Designing a minibinder against a PocR sensory domain-containing protein

The target is a PocR sensory domain-containing protein from Victivallis, possibly only part of the full chain: MQEIEAILDNLADLTGLMVIWKEANGSGCGFSARHTFHLCGFCNAVKSSPELLQRCSRNDSQLLAREAGQRRAPFLHRCHAGATELVIPLFENGRCRELLLAGVFRSAESNCPYPEQEAAFTALPCRNADTLRTVERLLASLVPLLRERRDRARLAEAGRTVRDARIAAVLAALRGNPGEKFTAAAFARRSNLSESRFIHLFKQETGLSFSDCLRRERLREARRLLTETDLPLSQIALACGFHDQSHLGNAFRQETGLTPRAFRRRFGREKNF

The starting binder has 64 residues: MKKEEIKKIIKIYKEEGKKKAVKKLLEKIFEDPEDQDAYKLLFYVFLATNKDDEEREKLFQELL

A model of the two together, with the target as the first chain:
């Protein structure tokens, strides 16, 4: 988490914008306040009015999430106070669960409809379309790696609660080489356990079935290869331990809500955001 | 990030393309998240995408 916060801090310094990573409903997702809440002078000034605070709360908890679910791609969102924010929706299991935000800023044509807040609005950074496109591409290039690192941190936290050394070794094997041919029977044999006892012990120690854990690690590797390489989808499928491209496609869509091709197009290292 | 490393990545961009330059920069960022030059260079690589060769050279010289 500290590594990820350092990246978010440096992105904020580079762009001159707040960089926020939160749940789509407006709740925090484990980052410090500077990456969870809109703490700029303009937003603070708007929120000092109880009526406007209520509108900000509705925007942050409802309107952003609704638009993100409809668009399913990066977009610019203008709030009730006239400030704009770049929104990158992050999907899990076909639903927008989180948002990565960069803002708030104004354009040359934008205004604040609240006269008392006009001075604070004018002090916002002003951004043109070319700069915003560049910021979007930069953030999009980092999203898959940021998500991978957070997913690895969550799995490492789960692994730190595992007390059985045999189960810990199985987790390490799945994380290290998810494309290898693994079976519960083979690991049970290596551990001097029946297959039935291995399956129960694995779930008791990890909270996940063996097959679910393996599938998640394979899909994590598939996401990495889709974003970091130009390998054909058929080669990615085989490298990640799927039978073929169709098997990868079905599992990947079920997990992410996107086809592998659509995911690469949206989040690939080259472009299209 | 040292000037020599920046020049190497700019060379990769010119000779091998944006994809490989971006990959190298992402590796640098995750190896050292506090290396501000890596973030700057990544920004300039994306900014250069829609520029002609002369304008791209100006951008990279400005960075150096």
């Amino acid at each position: 988490m500290q590594e990820i916060e350092a990246i978010l801090d440096n992105l904020a310094d580079l762009t001159g914008l707040m960089v926020i990573w939160k749940e789509a409903n407006g709740s925090g997702c484990g980052f410090s306040a500077r990456h969870t809440f809109h703490l700029c002078g303009f937003c603070n000034a708007v929120k000092s009015s109880p009526e406007l605070l209520q509108r900000c709360s509705r925007n942050d908890s409802q309107l952003l999430a609704r638009e993100a679910g409809q668009r399913r791609a990066p977009f610019l969102h203008r709030c009730h106070a006239g400030a704009t924010e770049l929104v990158i929706p992050l999907f899990e299991n076909g639903r927008c669960r989180e948002l990565l935000l960069a803002g708030v800023f104004r354009s040359a044509e934008s205004n604040c409809p609240y006269p008392e807040q006009e001075a604070a609005f004018t002090a916002l950074p002003c951004r043109n379309a070319d700069t915003l496109r560049t910021v979007e591409r930069l953030l999009a290039s980092l999203v898959p790696l940021l998500r991978e690192r957070r997913d690895r941190a969550r799995l490492a936290e789960a692994g730190r609660t595992v007390r059985d050394a045999r189960i810990a070794a199985v987790l390490a094997a799945l994380r290290g080489n998810p494309g290898e041919k693994f079976t519960a029977a083979a690991f049970a044999r290596r551990s001097n356990l029946s297959e039935s006892r291995f399956i129960h012990l694995f779930k008791q120690e990890t909270g996940l079935s063996f097959s679910d854990c393996l599938r998640r690690e394979r899909l994590r590797e598939a996401r990495r290869l889709l974003t970091e390489t130009d390998l054909p989808l058929s080669q990615i499928a085989l490298a990640c331990g799927f039978h073929d491209q169709s098997h990868l496609g079905n599992a990947f869509r079920q997990e992410t809500g996107l086809t592998p091709r659509a995911f690469r197009r949206r989040f690939g290292r080259e472009k299209n955001f | 990030m040292k000037k020599e490393e920046i020049k190497k990545i700019i060379k990769i961009y010119k000779e091998e393309g944006k994809k490989k330059a971006v990959k190298k920069l992402l590796e640098k960022i995750f190896e050292d998240p506090e290396d501000q030059d890596a973030y700057k260079l990544l920004f300039y690589v994306f900014l250069a995408t829609n520029k002609d060769d002369e304008e791209r050279e100006k951008l990279f010289q400005e960075l150096l």

The site is mostly helical, with a hydrophobic surface formed by target I7, L11, L14, L138, L142 and L145, and polar residues such as E3, N10, R137 and S141 around it. The binder meets it with helix 2, helix 3 and the loop between them. All structures and effects described here are computed predictions, untested by experiment. Each step makes one or more swaps in the best binder so far, called the incumbent.

We begin with E34L in the loop, where the glutamate hydrogen-bonds to target N10. The swap is predicted to improve binding and is kept. The binder shifts, L34 and its neighbor P33 settle against target E3, and the backbone of binder F30 gains a hydrogen bond to target R149. A neutral side chain probably suits the acidic E3 better, though the shift makes the cause hard to isolate.

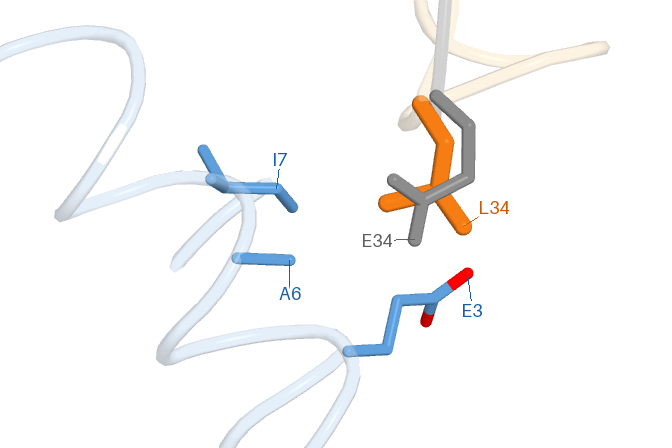
E34L near target E3, A6 and I7, with the old binder overlaid on the new pose, the old side chain gray, the new one orange and target residues blue. Throughout, dashed lines are the polar contacts of just the one model drawn; the text follows the consensus of the predictions, so the two can differ.

L42D replaces a helix 3 leucine that rests on target L138 and L142. It is expected to hurt greatly, and the incumbent stays. The variant cannot be placed reliably on the target, plausibly because burying a carboxylate among leucines strips away its water without supplying a partner.

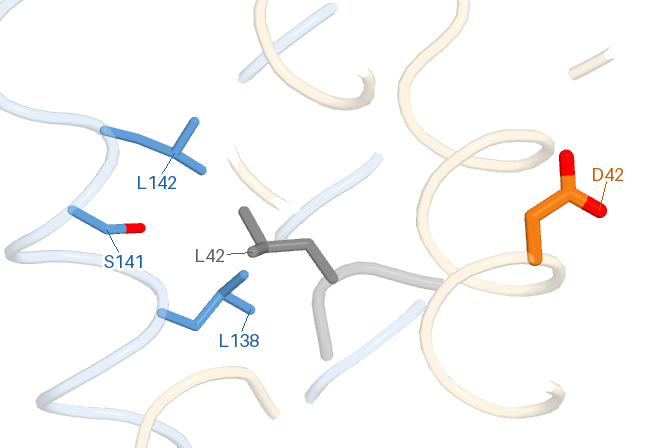
L42D laid onto the earlier pose, beside target L138, S141 and L142.

Next comes Q36K, at a helix 3 glutamine lying against target N10. This is expected to help, and the variant becomes the incumbent. The lysine still touches N10, while binder L26 gains contact with target F267. The local contacts offer no clear explanation.

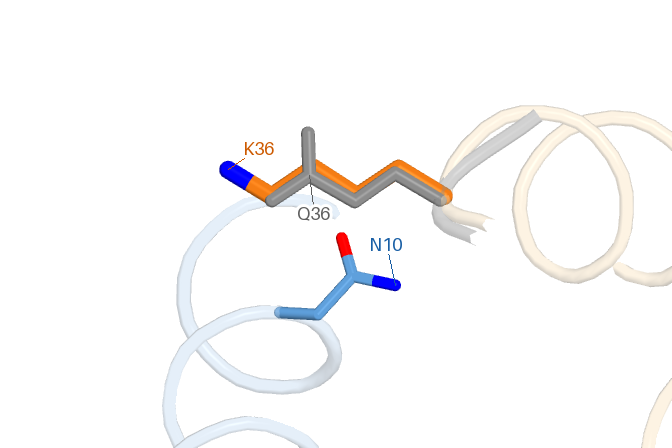
Q36K beside target N10, with the old binder overlaid on the new pose.

E27D and F30L arrive together in helix 2. Binder E27 has no stable partner at this stage, while F30 touches target L145 and makes its backbone hydrogen bond to R149. The pair is predicted to impair binding and is dropped. L30 meets target E228 instead, and binder L26, P33 and L42 each lose hydrophobic contact. Losing the ring may loosen the packing, but the two swaps cannot be judged separately.

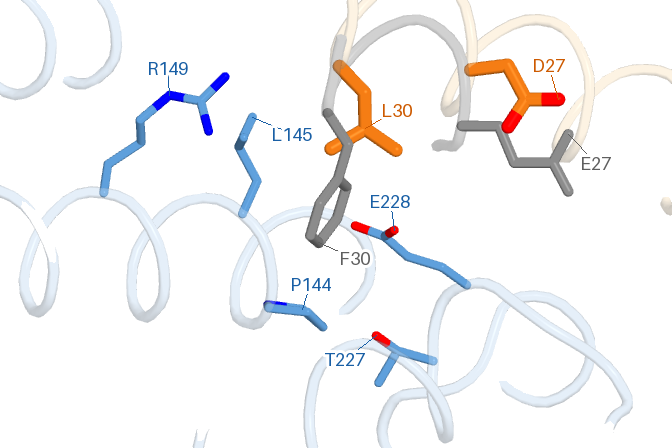
F30L and E27D, with target P144, L145, R149, T227 and E228.

F46H alters a helix 3 ring that covers target R137, L138 and S141. The prediction is that it hurts, so F46 remains. Histidine keeps contact with R137 and L138 and hydrogen-bonds to S141 and the R137 backbone. Such bonds must compete with water, and here they probably fail to repay the loss of a more hydrophobic ring.

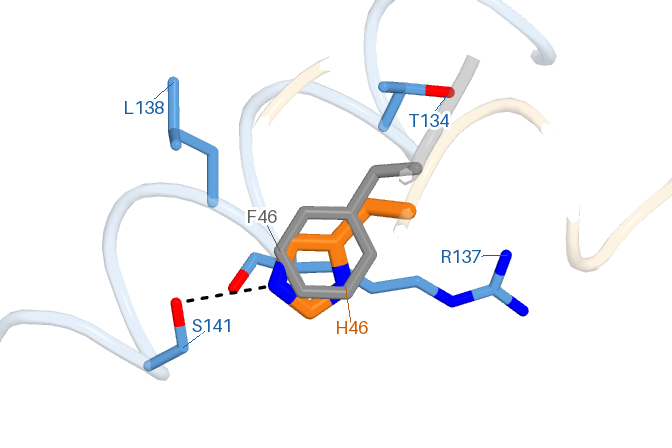
F46H among target T134, R137, L138 and S141.

One turn away, F43L changes a residue in contact with target L14, T134 and L138. Predicted binding is impaired, and the swap is discarded. Leucine reaches only L14, which suggests that hydrophobicity is not enough without the size to bridge the target's helices.

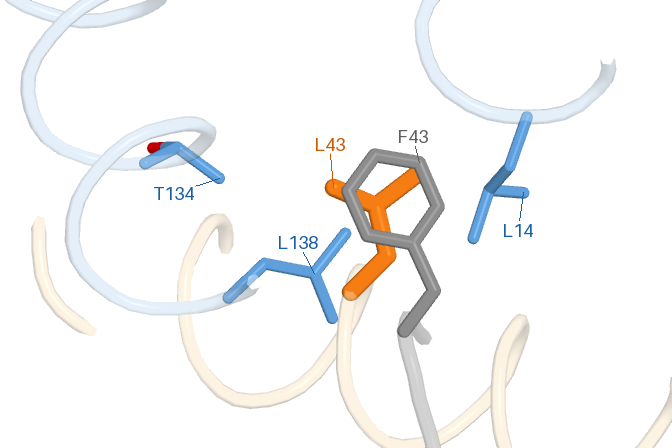
F43L with target L14, T134 and L138.

K19A shortens a helix 2 lysine that touches target R269 and E270 in the starting design but has no lasting contact in the incumbent. Predicted binding is about the same, and the incumbent stands. Alanine finds no partner either, so the lysine seems to contribute little.

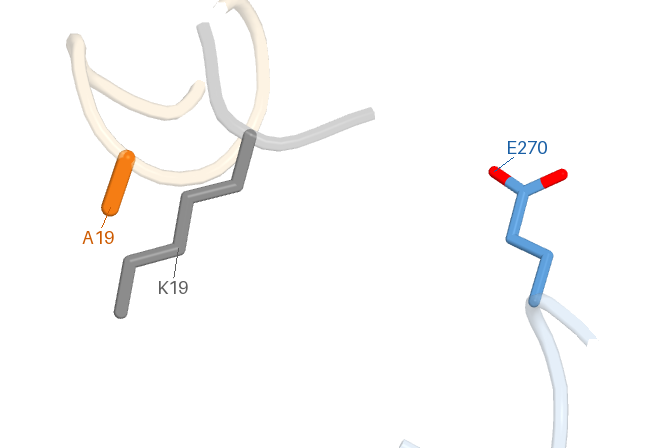
K19A near target E270.

F43K returns to the ring spanning target L14, T134 and L138. This swap is expected to hurt and is not kept. The pose moves, with the lysine lying along L14 and hydrogen-bonding to the backbone of target D13. Like leucine, it gives up T134 and L138, supporting the idea that phenylalanine's breadth matters.

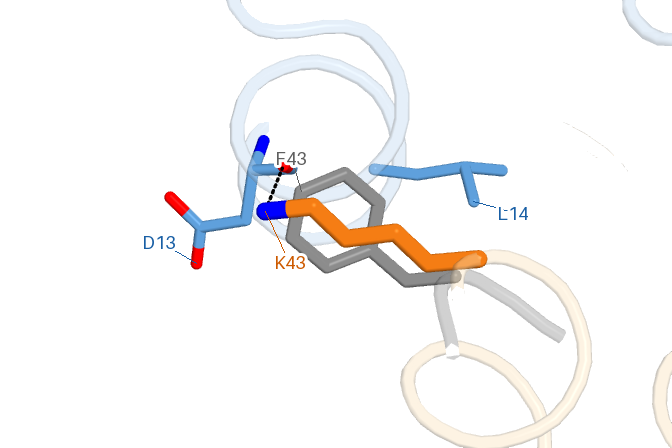
F43K beside target D13 and L14, with the old binder overlaid on the new pose.

K19M puts methionine in place of the unengaged helix 2 lysine. It is predicted to impair binding severely, so K19 stays. Methionine touches target R266, binder K23 hydrogen-bonds to the backbone of target T227, and binder L34 leaves target E3. Since alanine is tolerated, losing the charge is an unlikely cause, and these contacts do not explain so large an effect.

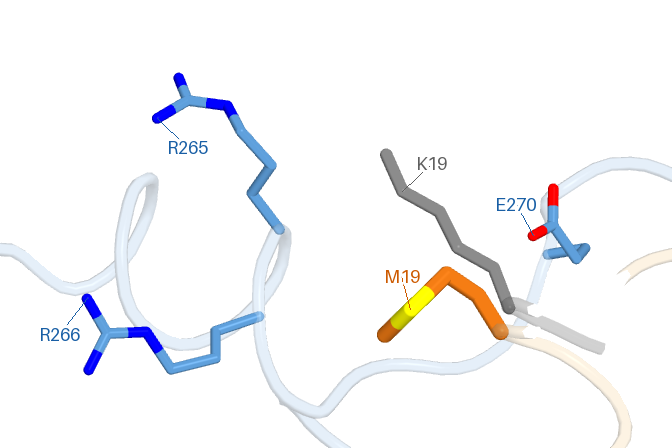
K19M with target R265, R266 and E270.

The next step combines K36Q, which restores the original residue beside target N10, with L42N, at the leucine against target L138 and L142. Together they are expected to hurt badly, and neither is retained. No dependable binding arrangement emerges. K36Q undoes an earlier gain, and asparagine, like aspartate, may be too polar for position 42, but their shares of the loss are unknown.

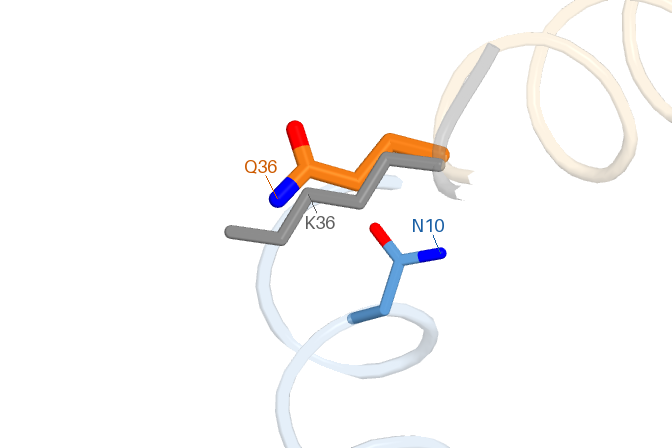
K36Q near target N10, with the variant laid onto the earlier pose.

K40A and L47F change helix 3 residues that touch target L14 and T134, respectively. The pair is predicted to impair binding sharply, and the incumbent holds. Each new side chain only grazes its partner. Alanine may be too short and phenylalanine awkwardly bulky, though either swap could account for most of the effect.

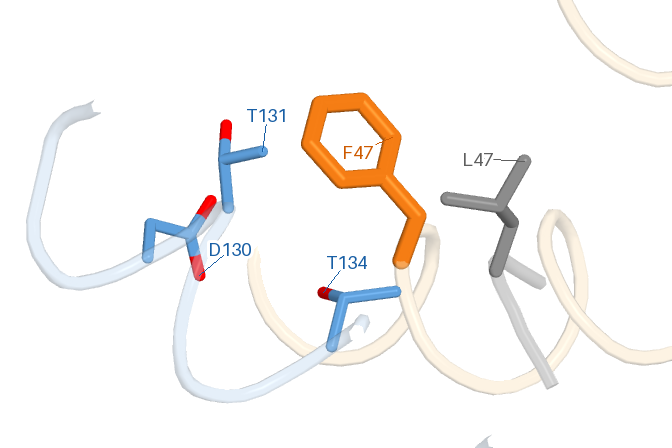
L47F beside target D130, T131 and T134.

F46P introduces proline where the ring lies over target R137, L138 and S141. This is expected to hurt a great deal and is set aside. Proline holds no persistent contact, and binder K40 loses target L14. Besides removing the ring, proline lacks a backbone amide hydrogen and probably distorts helix 3.

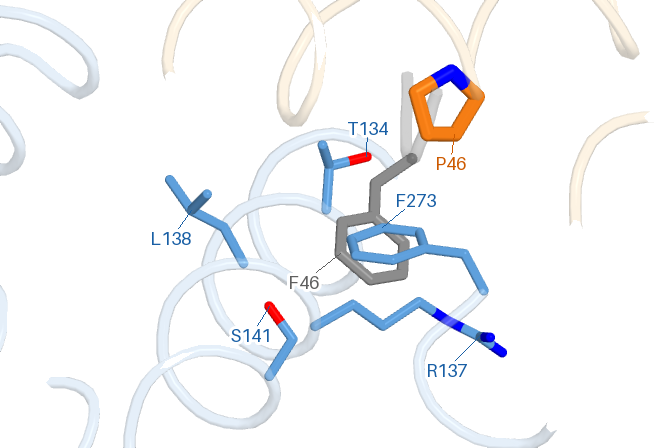
F46P with target T134, R137, L138, S141 and F273.

K18E and L47A are tried together. Binder K18, in helix 2, sits near the similarly positive target R137, while L47 leans on target T134. The pair is predicted to improve binding, and both swaps enter the incumbent. E18 forms a salt bridge with R137, and A47 hardly reaches T134. Relief of charge repulsion is a plausible reason, but trimming position 47 may also contribute.

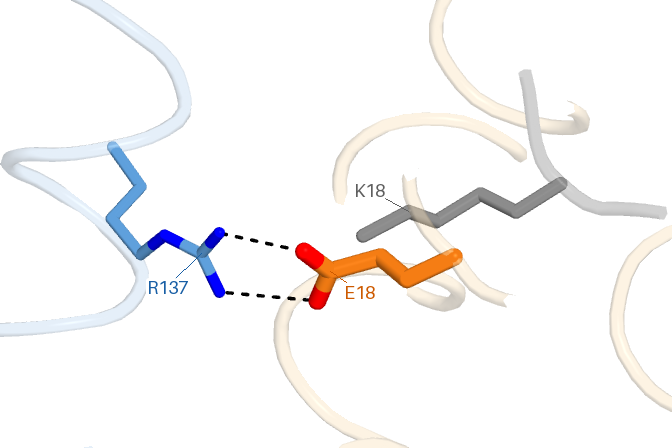
K18E beside target R137.

I29M exchanges a helix 2 isoleucine that contacts target L142. Little change in binding is expected, and I29 stays. Methionine meets the same leucine, so either hydrophobic shape appears to serve.

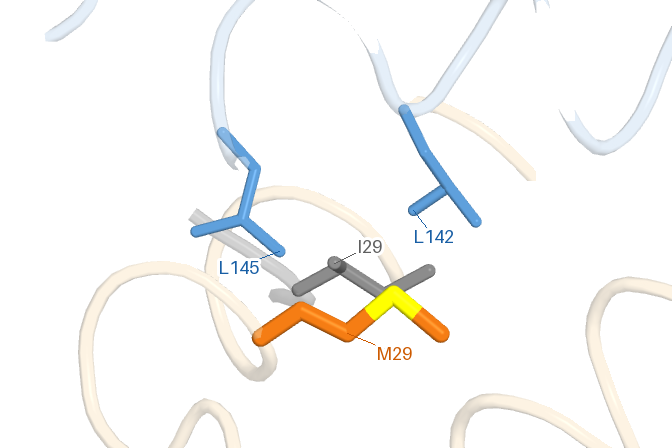
I29M with target L142 and L145.

L42F enlarges the residue seated on target L138 and L142. The swap is predicted to impair binding and is rejected. The ring keeps both partners and adds target S141, but binder L26 loses S141 and binder P33 loses target L145. Extra bulk may displace neighboring contacts. Taken with the polar variants, this suggests that position 42 needs both hydrophobicity and a size close to leucine's.

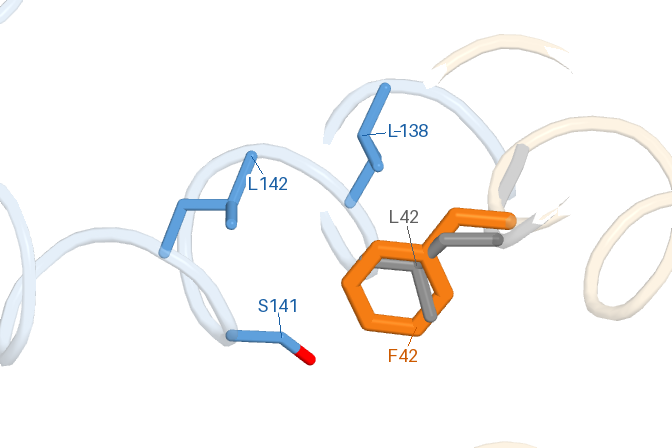
L42F among target L138, S141 and L142.

K23Q neutralizes a helix 2 lysine lying against target R265. Predicted binding is essentially unchanged, so the incumbent remains. Glutamine touches target R269 instead, and binder L26 loses target R266 and F267. The exact contacts along this edge seem able to vary.

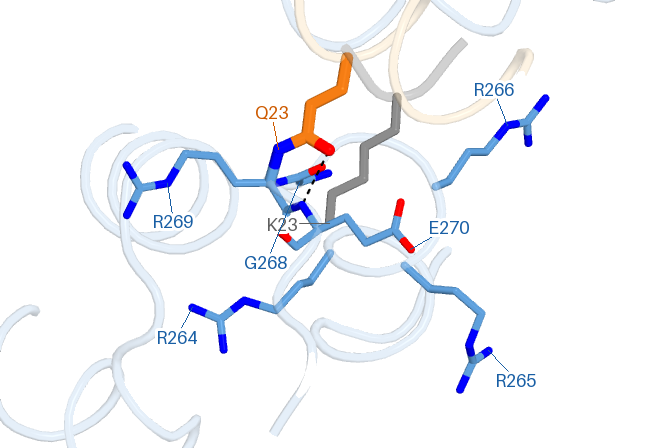
K23Q with target R264, R265, R266, G268, R269 and E270.

E18A removes the glutamate paired with target R137. It is expected neither to help nor to hurt appreciably, and E18 is retained. Alanine has no stable contact, so the salt bridge appears dispensable. The earlier gain therefore more likely comes from removing the lysine, from L47A, or from both.

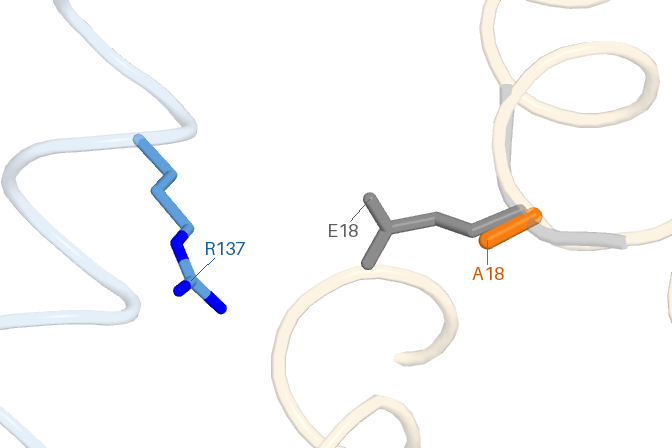
E18A beside target R137.

L34F places a ring at the loop position touching target E3. The predicted effect is about neutral, and L34 stays. Phenylalanine reaches target A6 as well as E3, and binder Y39 gains target N10, without evident benefit. Perhaps losing the original glutamate matters more than which hydrophobic residue replaces it.

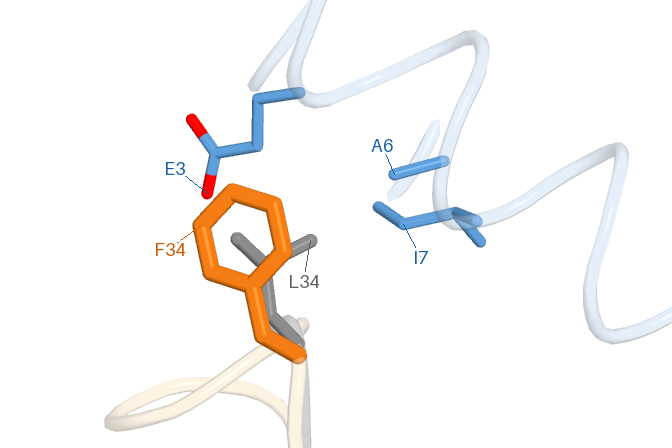
L34F near target E3, A6 and I7.

The best design overall carries K18E, E34L, Q36K and L47A. Its interface is modelled with confidence, and it is predicted to bind far better than the start.

Its sequence is: MKKEEIKKIIKIYKEEGEKKAVKKLLEKIFEDPLDKDAYKLLFYVFAATNKDDEEREKLFQELL

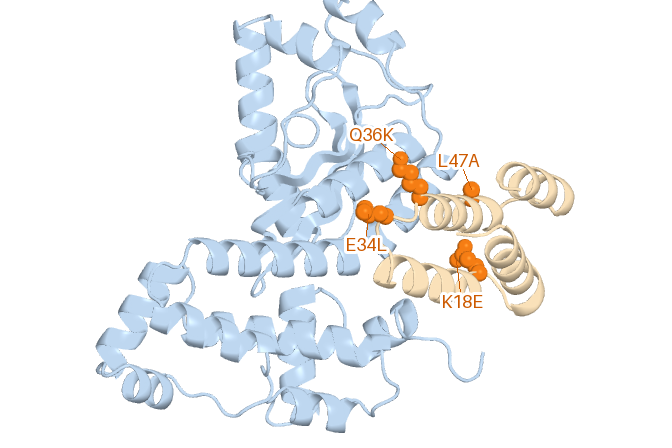
The whole final complex, with the target pale blue, the binder pale orange and side chains that differ from the start as orange spheres.

Against this target, the predictions favor a closely fitted hydrophobic face on binder helix 3. That means leucine at 42 against target L138 and L142, phenylalanine at 43 bridging target L14, T134, V135 and L138, and phenylalanine at 46 over target R137, L138 and S141. Binder L26, I29, F30, P33 and Y39 extend this surface, although of these only I29 is varied alone, and it accepts methionine.

Around that core, the predictions favor leucine or phenylalanine at binder position 34 near target E3, and lysine at 36 beside target N10. They also favor glutamate or alanine at 18 near target R137, a choice seen only alongside alanine at 47. They argue against polar or charged residues in the core, a larger residue at 42, a smaller one at 43, proline at 46 and methionine at 19, as well as the pairs E27D with F30L and K40A with L47F. New hydrogen bonds are not expected to make up for weakened hydrophobic packing at this site.